# Nanobody mutations against glutathione S-transferase TCHQD

Target, TCHQD from Arabidopsis thaliana: MQLYHHPYSIDSQRVRLALEEKGIDYTSYHVNPITGKHMDPSFFRMNPNAKLPVFRNGSHIILDTIEIIEYLERIAEVSSGIEDATFNREVVEWMRKIREWESKLFTLAHIPDNRRLYVSKFLRMVVIARMAESPDLASAYHRKLREAYDTEDKLKDPGALRRSKDHLLRLLDEVETKLEGTTYLAGNEFSMADVMLIPVLARLSLLDLEEEYISSRKNLAEYWALVRRRPSYKKVIGRYFNGWRKYATLVKTWMFVRVRSLLRKY

Starting nanobody, numbered sequentially: QVQLQESGGGLVQPGGSLRLSCAASGFTFSSYAMSWVRQAPGEGREWVSSISSSGGTTYYADSVKGRFTIARDNVKNTLYLLMDSLKSDDTAVYYCARDYRYTGSYKPYFDYWGQGTQVTVSS

All structures and outcomes here are computed, and none has been checked by experiment.

## Aspartate in place of Ser31, tryptophan in place of Ser105, serine in place of Thr57, Thr103 and Tyr112

Problem: The starting nanobody cannot be placed reliably on the target. What do these mutations do?

Solution: The modelled interface improves, making this mutant the incumbent, the design to build on. Ser103 hydrogen-bonds to target Glu70, Trp105 lies against target Tyr71 and Arg74, and Asp31 meets target Arg96. Ser57 and Ser112 make no lasting contact. No single mutation can be credited.

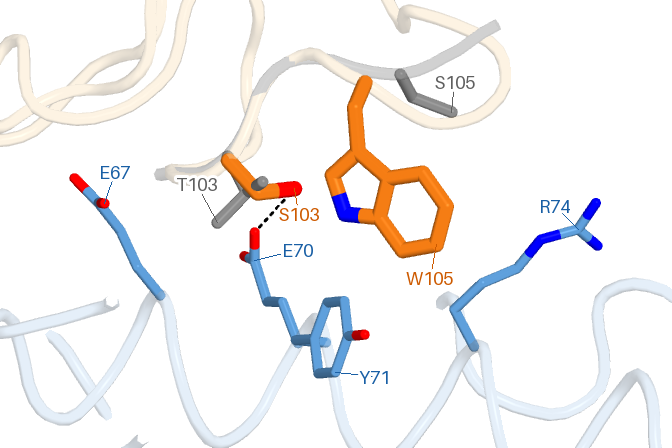
Ser103 and Trp105 (orange) replace the old side chains (gray), with target Glu67, Glu70, Tyr71 and Arg74 (blue). The close-ups each come from a single predicted structure, whose polar contacts are dashed; the text goes by what most predictions agree on, which may be fewer bonds.

## Serine in place of Asp31, tryptophan in place of Tyr100

Problem: Asp31 touches target Arg96 near the like-charged Glu100. Binder Tyr100 contacts target Phe87, Arg89 and Val92 and hydrogen-bonds to Glu93 and Arg96. Does replacing both help?

Solution: Predicted binding is essentially unchanged, so the incumbent stays. Ser31 gains a backbone bond to target Arg96, while Trp100 trades target Phe87 and Glu93 for Asn88. The effects may cancel.

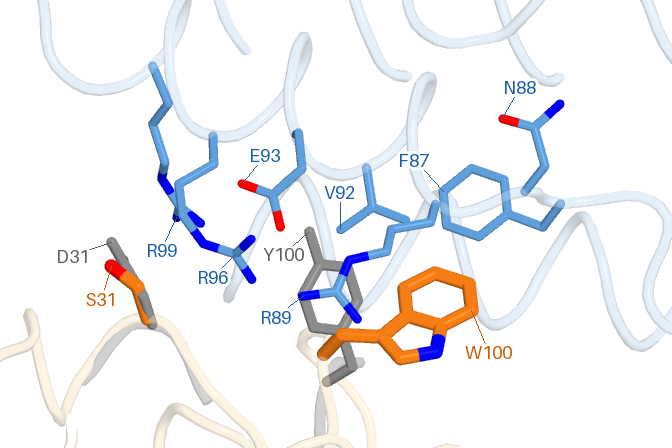
New Ser31 and Trp100, with target Arg89, Val92 and Arg96.

## Tyrosine in place of Asp31, serine in place of Tyr106

Problem: Asp31 rests on target Arg96, and Tyr106 contacts target Arg74 and Glu77. What follows from adding one ring and removing another?

Solution: By the model, binding is far less likely, and no reliable pose emerges. Lost aromatic packing at 106 is one possible cause.

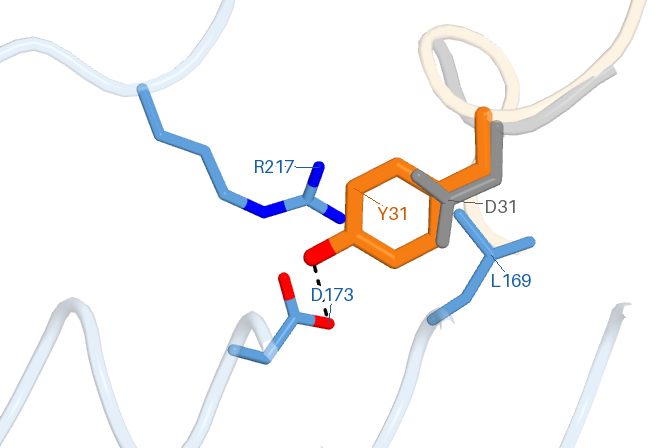
New Tyr31, old binder overlaid, with target Leu169, Asp173 and Arg217.

## Tryptophan in place of Tyr100

Problem: Tyr100 lies against target Phe87, Arg89 and Val92. How does tryptophan fare alone?

Solution: It is predicted to improve binding and is kept. Trp100 covers target Asn88, Arg89 and Val92 and retains the backbone bond to Arg96. Its larger ring probably buries more surface, a gain that Ser31 apparently offset earlier.

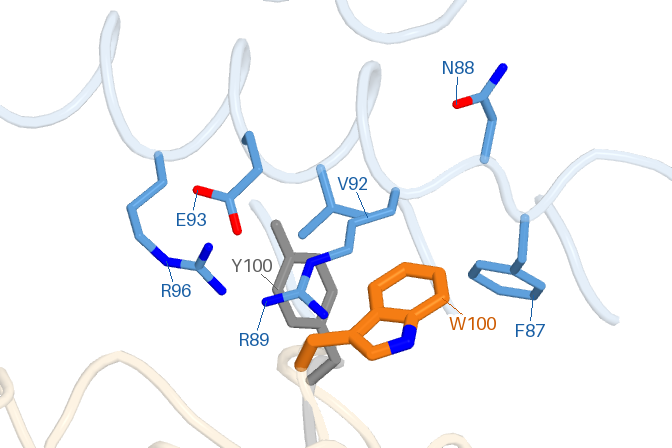
New Trp100, with target Asn88, Arg89, Val92 and Arg96.

## Lysine in place of Ser53 and Tyr102, tyrosine in place of Asp111

Problem: Ser53 hydrogen-bonds to target Glu67, Tyr102 nestles against target Ile66, Val92 and Arg96, and Asp111 pairs with target Arg89. Are they replaceable?

Solution: The modelled interface deteriorates sharply, leaving no trustworthy placement. Giving up hydrogen bonds, a ring and a salt bridge together probably costs too much.

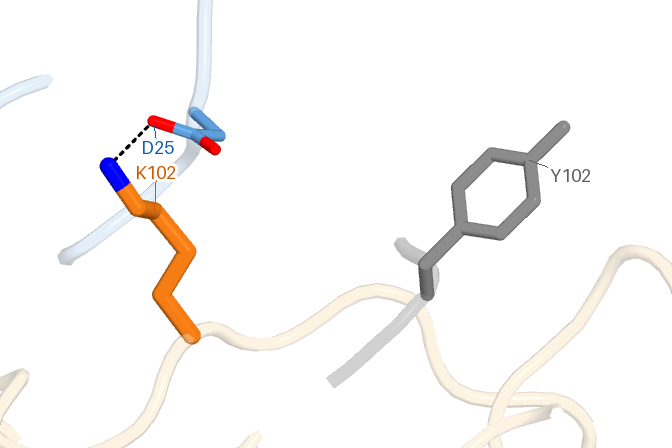
New Lys102, old binder overlaid, with target Asp25.

## Arginine in place of Ser52, tyrosine in place of Arg101, glutamine in place of Trp105 and Tyr106

Problem: Ser52 bonds to target Glu67, Arg101 touches target Glu70, and both rings lean on target Arg74. How does this mutant compare?

Solution: It is much less likely to bind, by the model, and has no dependable pose. Glutamines may poorly replace flat rings against arginine, though the other mutations could contribute.

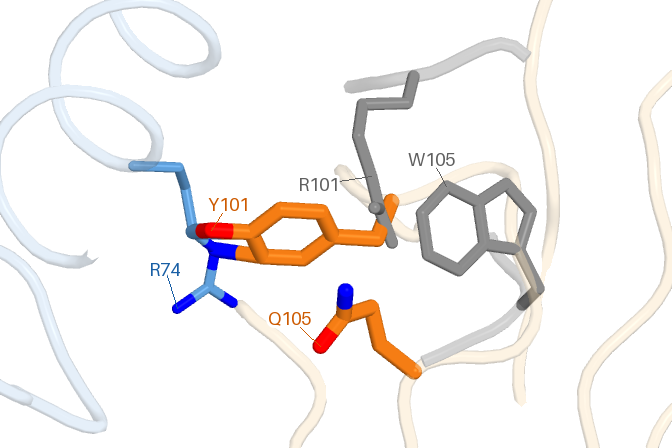
New Tyr101 and Gln105, old binder overlaid, with target Arg74.

## Serine in place of Asp31, asparagine in place of Ser35, tyrosine in place of Trp105, tryptophan in place of Tyr106

Problem: Asp31 sits near target Glu100, Ser35 makes no lasting contact, and both rings meet target Arg74. What happens when all four change?

Solution: The modelled interface improves, giving a new incumbent. Tyr105 hydrogen-bonds to target Arg74, and Trp106 spans target Glu70 and Arg74. Ser31 holds target Arg96 without the nearby charge repulsion, while Asn35 finds no partner. The exchanged rings may fit better, but their effect is not isolated.

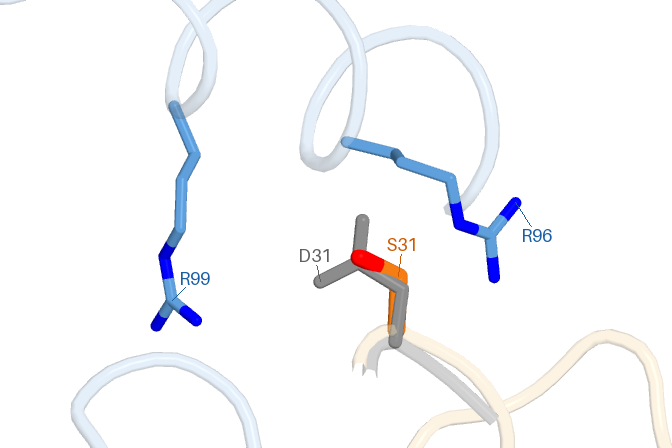
New Ser31, with target Arg96 and Arg99.

## Tyrosine in place of Trp100 and Ser103

Problem: Trp100 covers target Asn88, Arg89 and Val92, and Ser103 has a backbone bond to target Glu70. Do tyrosines suit these sites?

Solution: They are predicted to impair binding greatly. Those contacts persist and Tyr103 reaches target Tyr71, but binder Ser52 loses target Glu67. Bulk at 103 may shift the binder, compounding the loss of tryptophan.

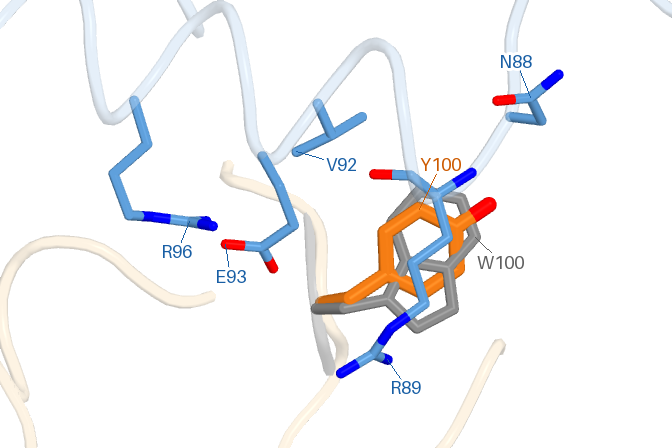
Restored Tyr100, with target Asn88, Arg89 and Val92.

## Threonine in place of Ser50, serine in place of Gly104

Problem: Ser50 has no regular partner, and Gly104 grazes target Glu70. Do small enlargements matter?

Solution: The modelled interface probably deteriorates. Neither new residue engages the target, and binder Tyr105 gains packing while Ser52 and Arg101 lose some. The contacts give no clear explanation.

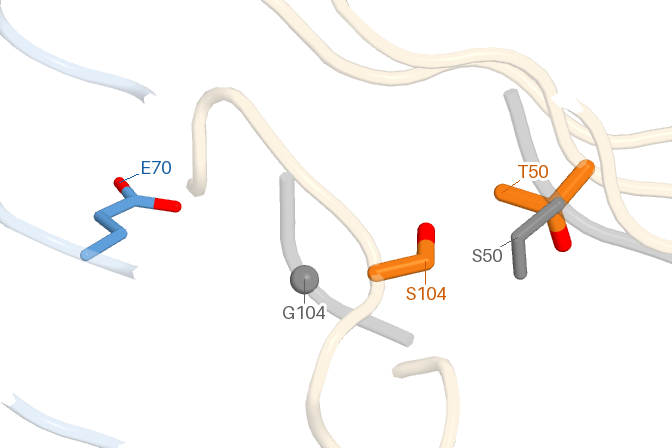
New Thr50 and Ser104, with target Glu70.

## Isoleucine in place of Ser57

Problem: Ser57 makes no consistent contact. What does a hydrophobic side chain do here?

Solution: Predicted binding improves slightly, and the mutation carries forward. Ile57 reaches Ile62 on a target strand, plausibly burying a little nonpolar surface.

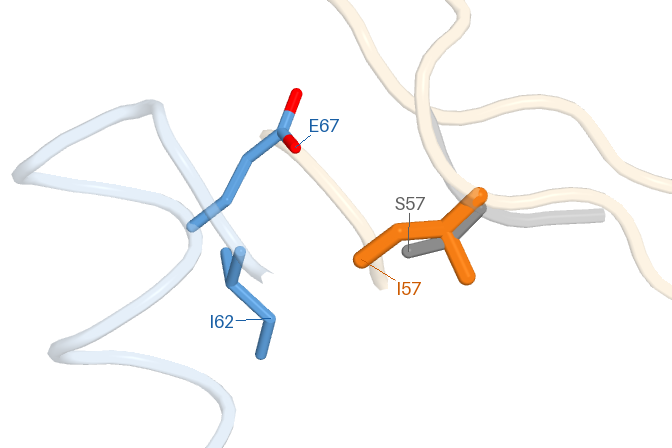
New Ile57, with target Ile62 and Glu67.

## Serine in place of Gly104, aspartate in place of Tyr109

Problem: Gly104 brushes target Glu70, and Tyr109 hydrogen-bonds to target Glu83. How does the pair of mutations fare?

Solution: The mutant is more likely to bind, by the model, and becomes the incumbent. Asp109 forms a salt bridge with target Arg89, although binder Lys107 loses its bridges to target Glu77 and Glu83. Ser104 has no stable contact, so the new charge pair seems the likelier cause.

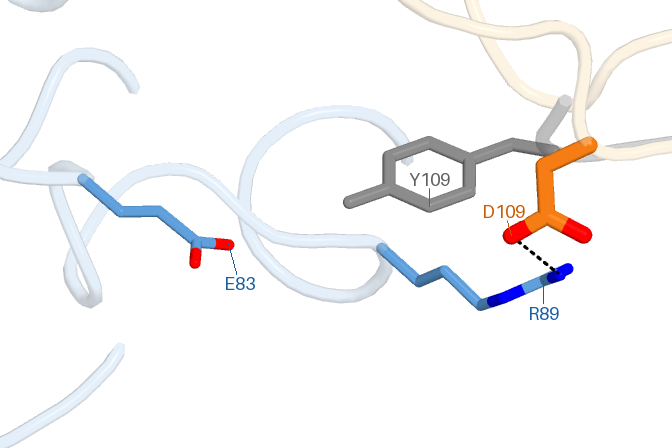
New Asp109, with target Glu83 and Arg89.

## Tyrosine in place of Ser50, threonine in place of Ile57, glutamate in place of Asp109

Problem: Ser50 lacks a partner, Ile57 now touches target His60, and Asp109 pairs with target Arg89. What is the effect?

Solution: The modelled interface deteriorates severely. Tyr50 and Glu109 make no lasting contact, and Thr57 bonds to target Glu67 while binder Ser53 lets go of it. Bulky Tyr50 may displace that loop.

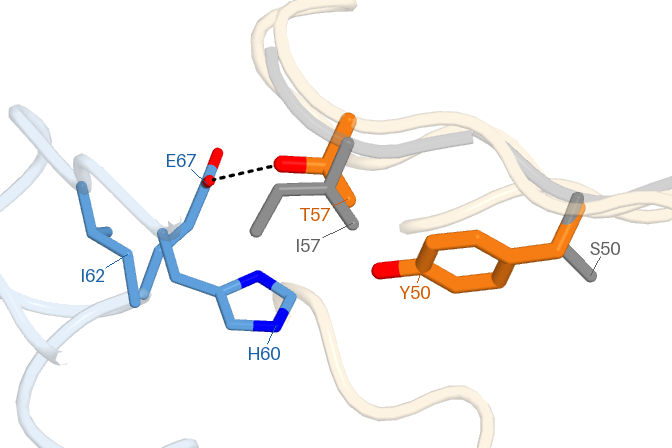
New Tyr50 and Thr57, with target His60, Ile62 and Glu67.

## Lysine in place of Thr28, serine in place of Ile57, glutamate in place of Asp109

Problem: Thr28 skims target Glu100, while Ile57 and Asp109 meet target His60 and Arg89. Does this combination shift the prediction?

Solution: Predicted binding holds about level, and the incumbent remains. Lys28 and Ser57 only graze the target, and Glu109 forms no salt bridge. The contacts do not explain this tolerance, but it casts further suspicion on Tyr50 in the previous mutant.

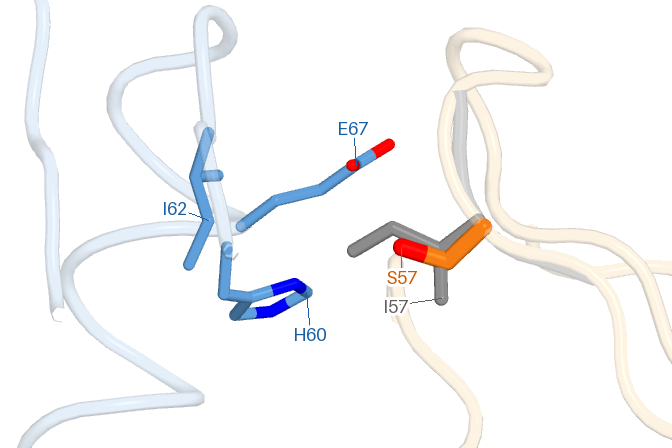
Restored Ser57, with target His60, Ile62 and Glu67.

## Glutamine in place of Tyr32

Problem: Tyr32 lies against target Arg96 and hydrogen-bonds to it. Can another polar residue serve?

Solution: This single mutation is predicted to impair binding heavily. Gln32 hardly reaches target Arg96, suggesting that tyrosine's ring and hydroxyl together secure the arginine.

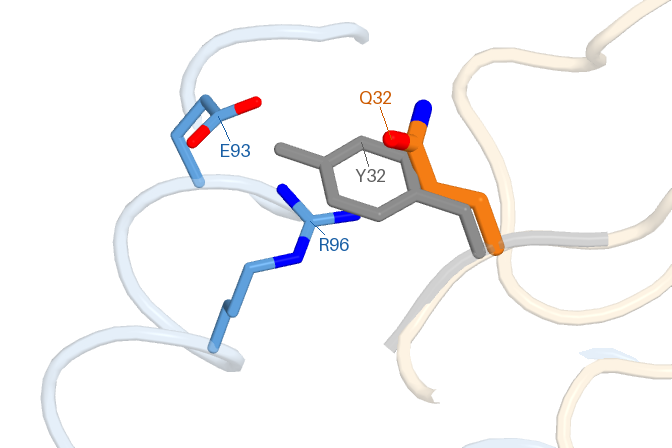
New Gln32, with target Glu93 and Arg96.

## Tyrosine in place of Arg101, glutamine in place of Asp109

Problem: Arg101 lightly touches target Glu70 and Val92, and Asp109 pairs with target Arg89. What if both become neutral?

Solution: Binding becomes less likely, by the model. Tyr101 settles against target Glu70, Phe87 and Val92, but the salt bridge disappears and binder Ser103 loses a hydrogen bond to target Glu70. These losses may outweigh the added packing.

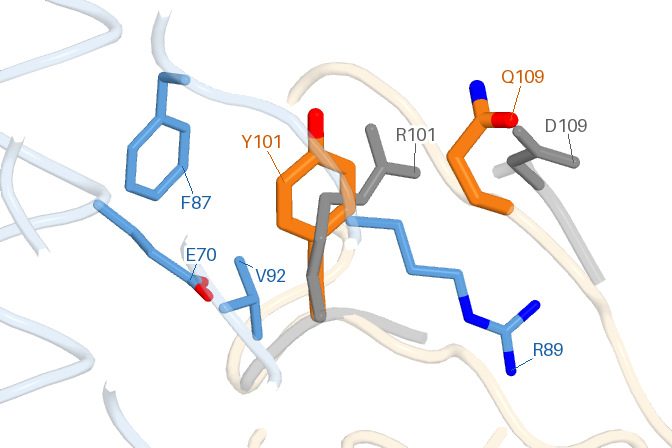
New Tyr101 and Gln109, with target Glu70, Phe87, Arg89 and Val92.

## What the predictions favor

The best design is the mutant that introduces Ser104 and Asp109, predicted to bind far better than the start: QVQLQESGGGLVQPGGSLRLSCAASGFTFSSYAMNWVRQAPGEGREWVSSISSSGGITYYADSVKGRFTIARDNVKNTLYLLMDSLKSDDTAVYYCARDWRYSSYWKPDFDSWGQGTQVTVSS

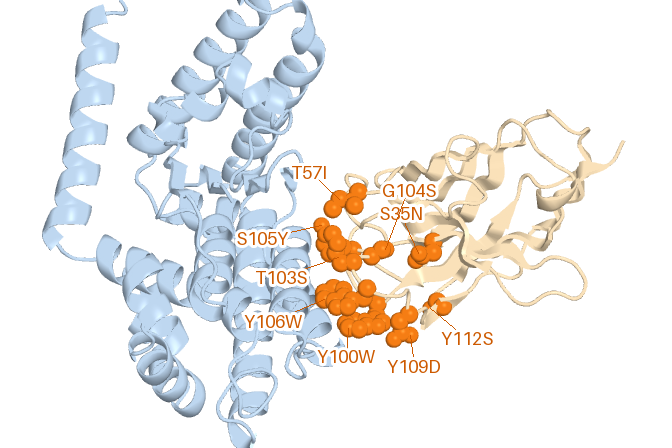
The final complex, with target pale blue, binder pale orange and mutated side chains as orange spheres.

The predictions favor aromatic residues against the target's helices, especially their arginines. Binder Tyr32 and Tyr102 meet target Arg96, binder Trp100 covers target Arg89 and Val92, and binder Tyr105 and Trp106 meet target Arg74.

Small hydrogen-bond donors suit the glutamates: binder serines 52 to 54 at target Glu67, and binder Ser103 at target Glu70. The binder's Ile57 and Asp109 appear useful but dispensable.

The predictions argue against removing binder rings, most clearly Tyr32. Added bulk at binder positions 50, 52, 53 and 103 also looks risky, although that evidence comes only from combined mutations.